# A helical minibinder against a polyhydroxyalkanoic acid system protein

We start with an 85-residue helical minibinder that lays its third helix along the target, with support from its second. The target is a polyhydroxyalkanoic acid system protein from Sandaracinus amylolyticus, possibly just one domain of it.

Target sequence: MKHTIDTGLDMQLSKKAIEKAMDAYKARFADYSPRFDWTGDDRGEFSFNAKGVKLNGNIVVRDQKVDVDMHVPLLFRVFQGKAMDVIEEQVKLWVEKAKRGELG

Starting design: DEEEEEEMDELMEEMMEMMEEMRDEAKDKAKSEEEREKIEEAFEDFKEDFEEAKELAKGNIQIFVQYTQFLNFLFNLQIHSILNQ

Predicted structure:
Amino acid sequence: MKHTIDTGLDMQLSKKAIEKAMDAYKARFADYSPRFDWTGDDRGEFSFNAKGVKLNGNIVVRDQKVDVDMHVPLLFRVFQGKAMDVIEEQVKLWVEKAKRGELG
Amino acid sequence: DEEEEEEMDELMEEMMEMMEEMRDEAKDKAKSEEEREKIEEAFEDFKEDFEEAKELAKGNIQIFVQYTQFLNFLFNLQIHSILNQ
Repeated sequence: MKHTIDTGLDMQLSKKAIEKAMDAYKARFADYSPRFDWTGDDRGEFSFNAKGVKLNGNIVVRDQKVDVDMHVPLLFRVFQGKAMDVIEEQVKLWVEKAKRGELG
Repeated sequence: DEEEEEEMDELMEEMMEMMEEMRDEAKDKAKSEEEREKIEEAFEDFKEDFEEAKELAKGNIQIFVQYTQFLNFLFNLQIHSILNQ
């Protein structure tokens, strides 16, 4: 499932926001095994594991935008819209922190 | 069927109690009435999703457990985003 989010950030700030977000999730949500790896200069892969249920995807950073491509197991497709909505809220959270200079 | 339905009802009650506790805890940490309203809205939205998950599982307790674990994860993420704005 793919979604594009208007961020208003340049690529450098977008990448910093993603890195800080994943650092926070690794600390706060360790029980869900958060993972993130850059696979190229402008793209990375993320995953969470909710007690055996895997949510995974990739993020492509562009000037002023990010593209999220997220996958859920077939059994959970009924909730993939909800899952994307929650992921988008996470992206918007960190975008707003970046705009306020609060990435730490 | 009746035994599986009873187990499903008990699990739903446990999940609702856990979600109510998470909601109340989050509302105590909230910094504004706006945040408390968002927490309550999220709770009500997810409550509907848990009810849908129970219907979709069609008496299969194993499937329902997996749905609740996934939805609980999403709820935790959403609460985190509300509290850390």

The binder's Tyr67, Phe70, Phe73, Leu74 and Leu77 meet a largely hydrophobic surface formed by the target's helices, strands and loops. On the second helix, binder Asp49 makes a salt bridge with target Lys82. All structures and binding outcomes here are computed, and none has been measured.

## N72K and N76D

Are N72K and N76D bad news for binding? No, predicted binding rises. Both asparagines only graze target Tyr32, whereas Lys72 and Asp76 each hydrogen-bond to it. Asp76 also packs against that ring and target Phe29. A tyrosine hydroxyl can both accept and donate hydrogen bonds, which plausibly suits this pair, though we cannot divide the credit. This variant becomes the running best.

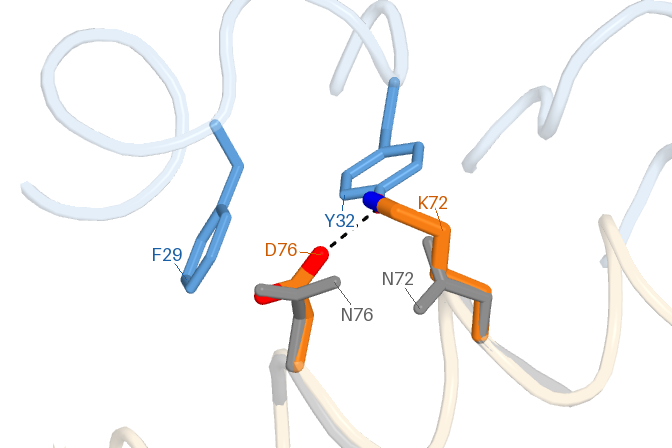
N72K and N76D beside target Phe29 and Tyr32, with old side chains in gray, new ones in orange and target residues in blue. Only one of the repeated predictions is pictured each time, with dashes for its possible hydrogen bonds; the description keeps to bonds found in a majority of the models.

## S32T and E52K

Do S32T and E52K represent an improvement? No, modelled binding is neither better nor worse. Binder position 32 lies in a loop and has no lasting target contact with either side chain. On the second helix, Lys52 packs against target Phe79, which the glutamate only brushed, but this brings no evident benefit. The running best stands.

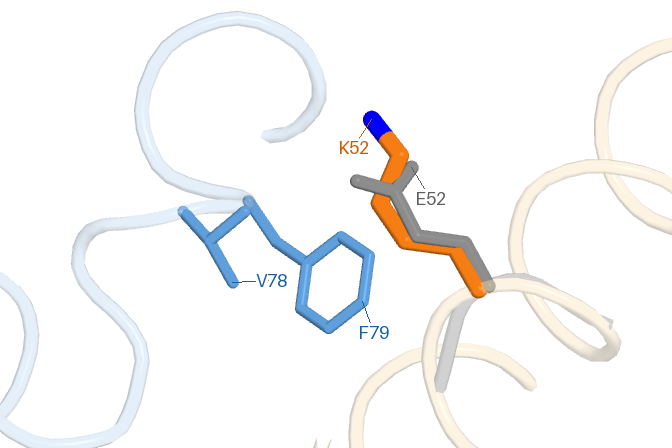
E52K near target Val78 and Phe79.

## F70Y and L77I

Do F70Y and L77I cost us anything? Yes, a great deal of predicted binding is lost. Binder Phe70 sits among target Val53, Leu55, Val72, Phe76, Phe79 and Ala83. Tyrosine keeps all but Val72, yet brings a hydroxyl into oily surroundings. Ile77 still meets target Phe29 and Val86, but the backbone hydrogen bond to target Gln90 disappears. Either a buried hydroxyl or branching close to the helix backbone could be responsible. We keep neither.

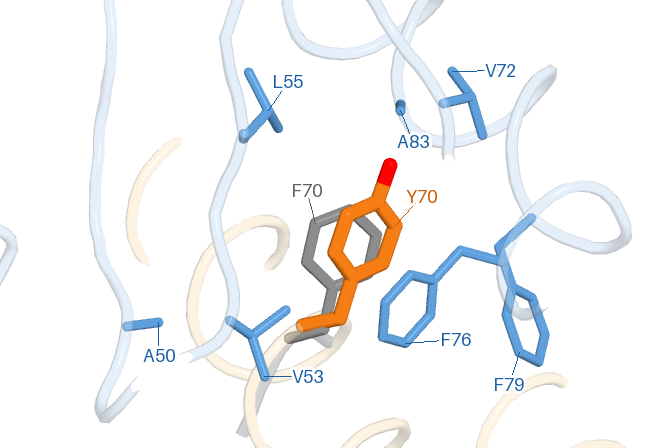
F70Y among target Val53, Leu55, Val72, Phe76, Phe79 and Ala83.

## F70Q and L71F

Are F70Q and L71F good or bad for binding? Very bad, by the prediction, which no longer places the binder reliably. Glutamine replaces the ring of binder Phe70 with a polar amide, while phenylalanine adds bulk where binder Leu71 rested on target Phe79. Losing the ring is a likely cause, but we have no trustworthy new contacts to check. Both are discarded.

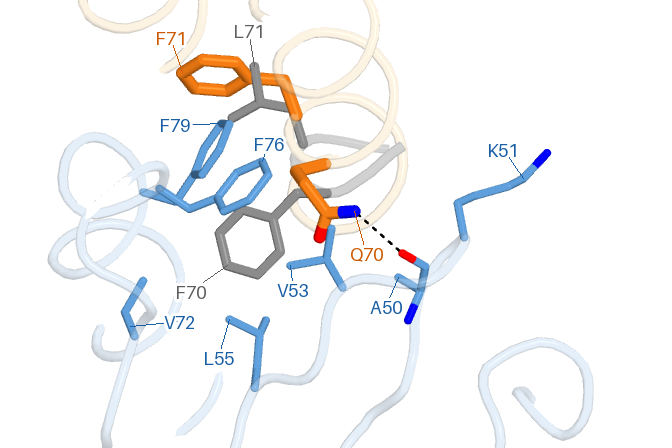
F70Q and L71F with target residues including Val53, Leu55, Phe76 and Phe79.

## F46R and L77R

How would you characterise the effect of F46R and L77R? It is strongly unfavourable: computed binding falls a long way. Binder Phe46 packed against target Lys82, and arginine puts a like charge beside that lysine. Arg77 keeps the leucine's contacts and adds target Tyr25, but carries charge into a hydrophobic patch. Binder Lys72 also loses its hydrogen bond to target Tyr32. Either arginine may be to blame, and neither stays.

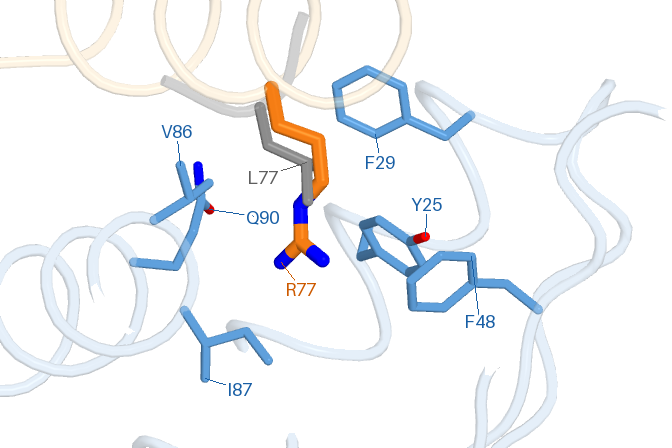
L77R amid target Tyr25, Phe29, Val86 and Gln90.

## H80F and S81M

Do H80F and S81M make the binder hold the target better? No, predicted binding stays about the same. Binder His80 touches target Tyr25 and Phe29, and phenylalanine extends this to Arg28, Leu93 and Trp94. Met81 gives up the serine's hydrogen bond to target Gln90 and packs against Glu89 and Leu93. The gains and losses may cancel, so the running best is unchanged.

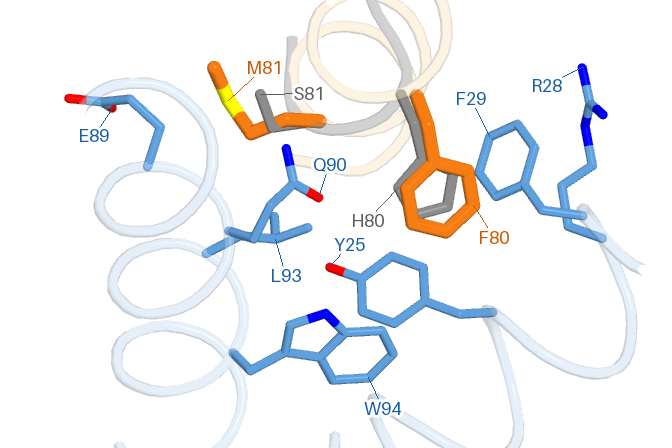
H80F and S81M with target Tyr25, Arg28, Phe29, Glu89, Gln90, Leu93 and Trp94.

## F73E and Q78N

Are F73E and Q78N bad news? Yes, modelled binding suffers badly. Binder Phe73 fits against target Tyr32, Phe48, Ala50 and Leu55, and glutamate retains only Tyr32, albeit with a hydrogen bond. The shorter Asn78 loses the glutamine's hydrogen bond to target Glu89. Replacing a well-packed ring with a charge probably matters most, though the pair cannot prove it. We leave both behind.

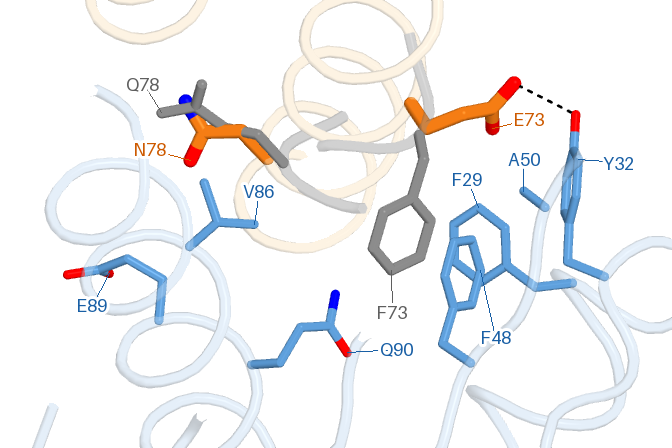
F73E and Q78N with target residues including Tyr32, Phe48, Ala50 and Glu89.

## D76V and S81T

Do D76V and S81T improve on the running best? No, the prediction shows a regression. Thr81 preserves the hydrogen bond to target Gln90 and adds packing against Glu89 and Leu93. Val76 still touches target Phe29, but cannot hydrogen-bond to Tyr32 as aspartate did, and binder Lys72 loses its bond there too. This suggests that the two polar partners of target Tyr32 work together. Neither substitution is kept.

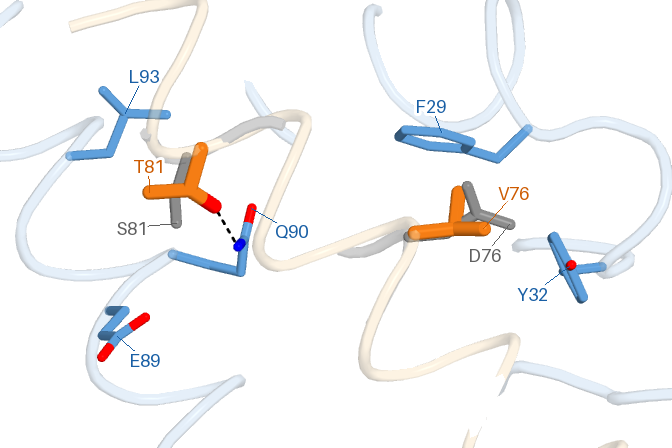
D76V and S81T with target Phe29, Tyr32, Glu89, Gln90 and Leu93.

## F73W and L77M

Is there a price for F73W and L77M? Yes, a steep one in predicted binding. Trp73 keeps target Tyr32, Phe48 and Leu55 but loses Ala50, while Met77 retains the leucine's contacts. Farther away, binder Phe46 and Ile63 come off target Lys82 and Leu75. The bulkier ring may shift the whole binder, although the local contacts hardly explain so large a fall. The running best stays.

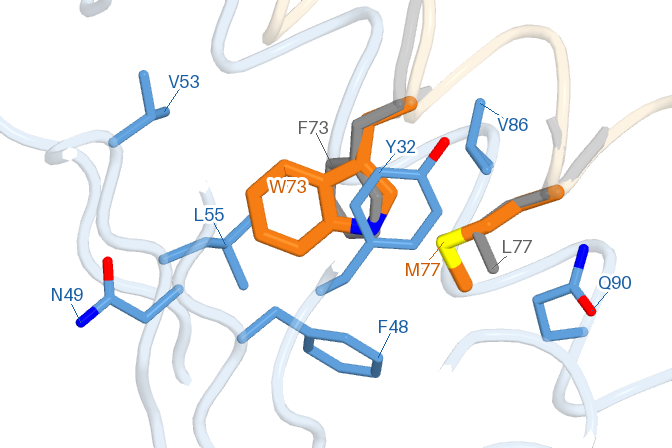
F73W and L77M with target residues including Tyr32, Phe48, Leu55, Val86 and Gln90.

## Q78S and H80Y

Do Q78S and H80Y help or hurt? They help, and predicted affinity rises. Ser78 keeps the hydrogen bond to target Glu89 with a smaller side chain. Tyr80 holds the histidine's contacts with target Tyr25 and Phe29 and adds Arg28 and Leu93. Binder Ser81 trades its bond to target Gln90 for packing against Glu89. The broader ring may contribute, but Phe80 spread just as widely without a gain alongside S81M, so credit belongs to the pair. This variant is the new running best.

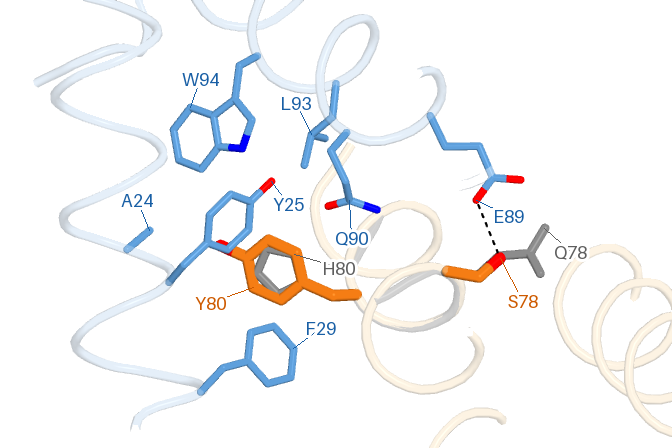
Q78S and H80Y with target residues including Tyr25, Phe29, Glu89 and Leu93.

## L56A and F73M

What effect do L56A and F73M have? A neutral one: computed binding is essentially unaltered. Ala56 gives up the leucine's contacts with target Val78 and Phe79, which therefore look dispensable. Met73 reaches the same four target residues as phenylalanine, including the Ala50 that tryptophan and glutamate lost. A flexible hydrophobic chain can apparently stand in for this ring. With no gain, neither is adopted.

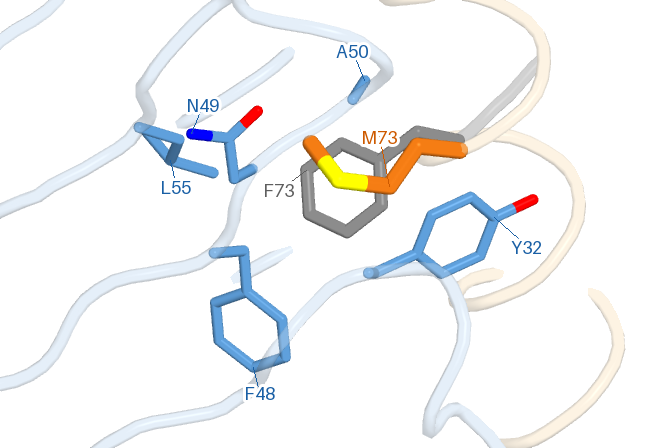
F73M against target Tyr32, Phe48, Ala50 and Leu55.

## E55K and F73M

Do E55K and F73M strengthen binding? No, it is predicted to stay level. Binder position 55, on the second helix, makes no steady target contact with either charge. Met73 again reproduces the phenylalanine's packing, while binder Phe70 again slips off target Leu55. Seeing this with two different companions supports methionine as a tolerated alternative. The running best keeps Glu55 and Phe73.

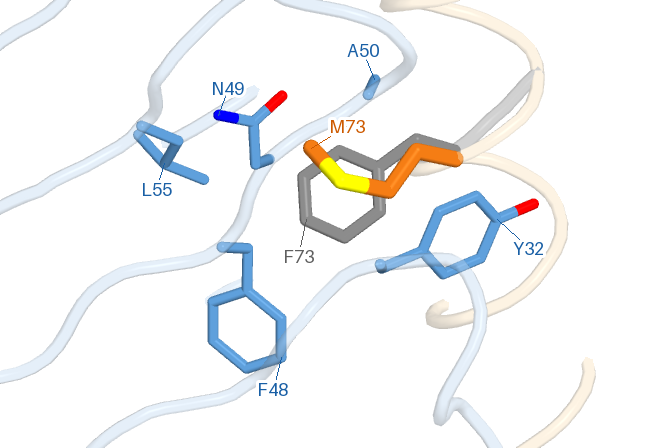
F73M with target Tyr32, Phe48, Asn49, Ala50 and Leu55.

## Q66L and S81A

Do Q66L and S81A spell trouble? No, the modelled effect is neutral. Leu66 keeps the glutamine's contact with target Phe76 and adds Val53. Ala81 still touches target Glu89 but loses Leu93. The hydroxyl of binder Ser81 seems unnecessary here, and the extra hydrophobic contact at 66 yields no net gain. Neither goes forward.

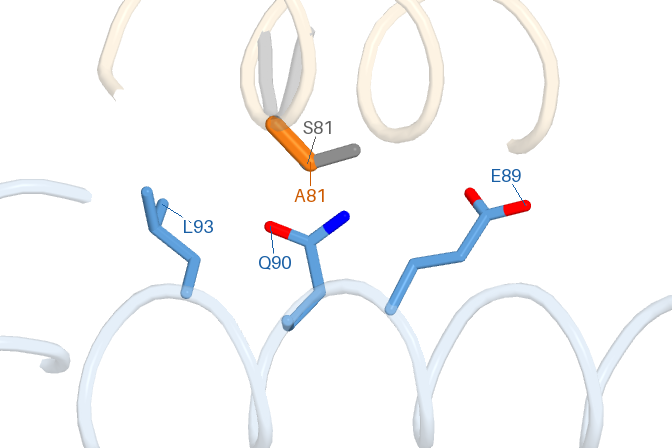
S81A beside target Glu89, Gln90 and Leu93.

## D49S and Q66G

Are D49S and Q66G a step forward? No, predicted binding is about level. Ser49 replaces the salt bridge to target Lys82 with a hydrogen bond, and binder Asp45 forms a salt bridge to that lysine, perhaps compensating. Gly66 scarcely reaches target Phe76, suggesting that the glutamine's packing there matters little. The running best remains.

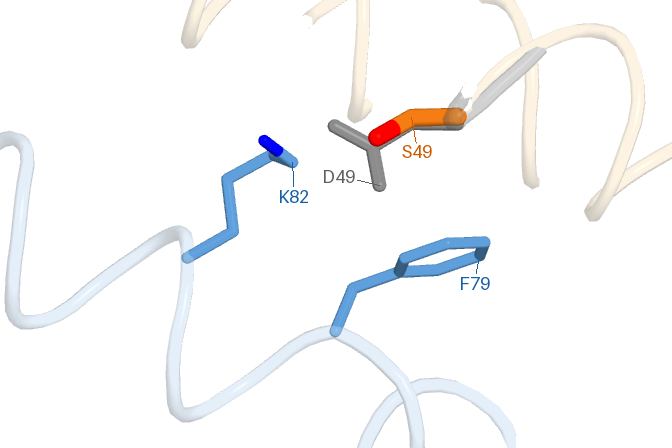
D49S near target Phe79 and Lys82.

## Q69V and L74D

Do Q69V and L74D cost any binding? Yes, the predicted loss is severe, and no dependable bound arrangement emerges. Binder Gln69 lay against target Lys51, and Leu74 against target Lys82, Ala83 and Val86. Valine is less comfortable in a helix, and aspartate would put a charge into a mostly nonpolar site. The aspartate is the stronger suspect, but only by inference. Both are dropped.

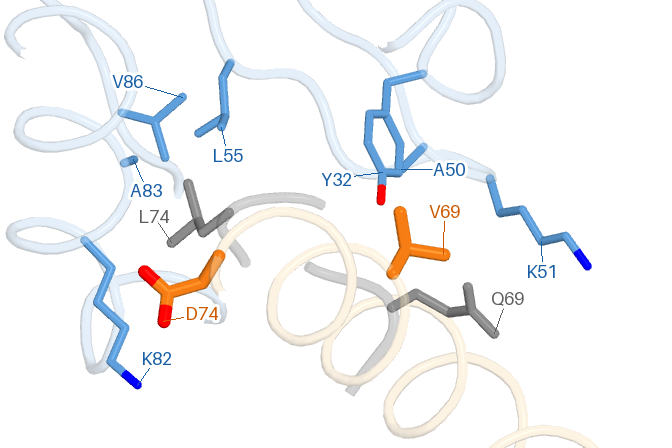
Q69V and L74D with target residues including Lys51, Lys82, Ala83 and Val86.

## S78F and Y80H

Are S78F and Y80H helpful or harmful? Harmful, as computed binding drops. Phe78 packs against target Val86 and Glu89 but cannot make the serine's hydrogen bond to Glu89. His80 keeps target Arg28 and Phe29 while losing Tyr25 and Leu93. Both the missing bond and the smaller ring could contribute, so Ser78 and Tyr80 stay.

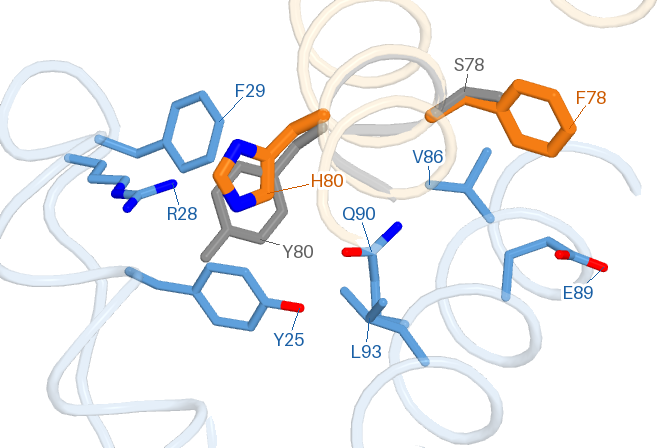
S78F and Y80H with target Tyr25, Arg28, Phe29, Val86, Glu89 and Leu93.

## E52I and Y80F

How do E52I and Y80F affect binding? They leave it much the same in the prediction. Ile52 packs against target Phe79, which glutamate hardly reached, and as with lysine no benefit shows. Phe80 keeps all the tyrosine's partners and adds target Trp94, so the hydroxyl appears optional. The running best is retained.

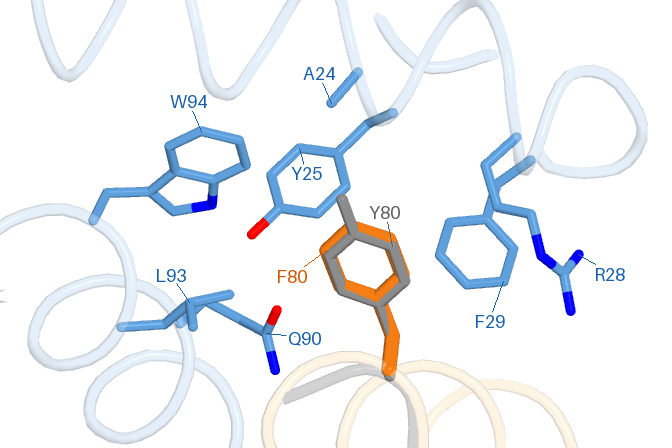
Y80F among target Tyr25, Arg28, Phe29, Leu93 and Trp94.

## What this target wants from a binder

The best design overall carries N72K, N76D, Q78S and H80Y. It has a confidently modelled interface and is predicted to bind better than the starting design.

Final design: DEEEEEEMDELMEEMMEMMEEMRDEAKDKAKSEEEREKIEEAFEDFKEDFEEAKELAKGNIQIFVQYTQFLKFLFDLSIYSILNQ

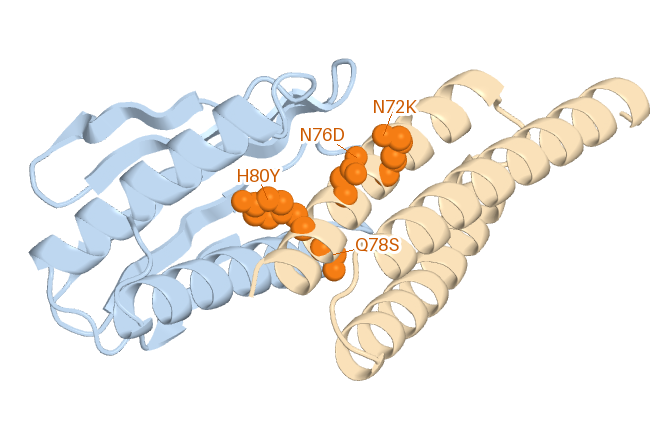
The final complex, with the target in pale blue, the binder in pale orange and side chains that differ from the start as orange spheres.

The predictions favour a closely fitting hydrophobic face on the binder's third helix: phenylalanine at 70, phenylalanine or methionine at 73, and leucine at 74 and 77. Around it, they favour binder Lys72 and Asp76 as partners for target Tyr32, serine at 78 for target Glu89, and tyrosine or phenylalanine at 80 against target Tyr25, Arg28, Phe29 and Leu93. Binder positions 32, 49, 52, 55, 56, 66 and 81 look more forgiving.

They disfavour polar or charged side chains in the hydrophobic face, extra bulk at 73, replacing Leu77, a positive charge beside target Lys82, and losing the hydrogen bonds to target Tyr32 or Glu89. Because the substitutions came in pairs, each of these preferences remains an inference.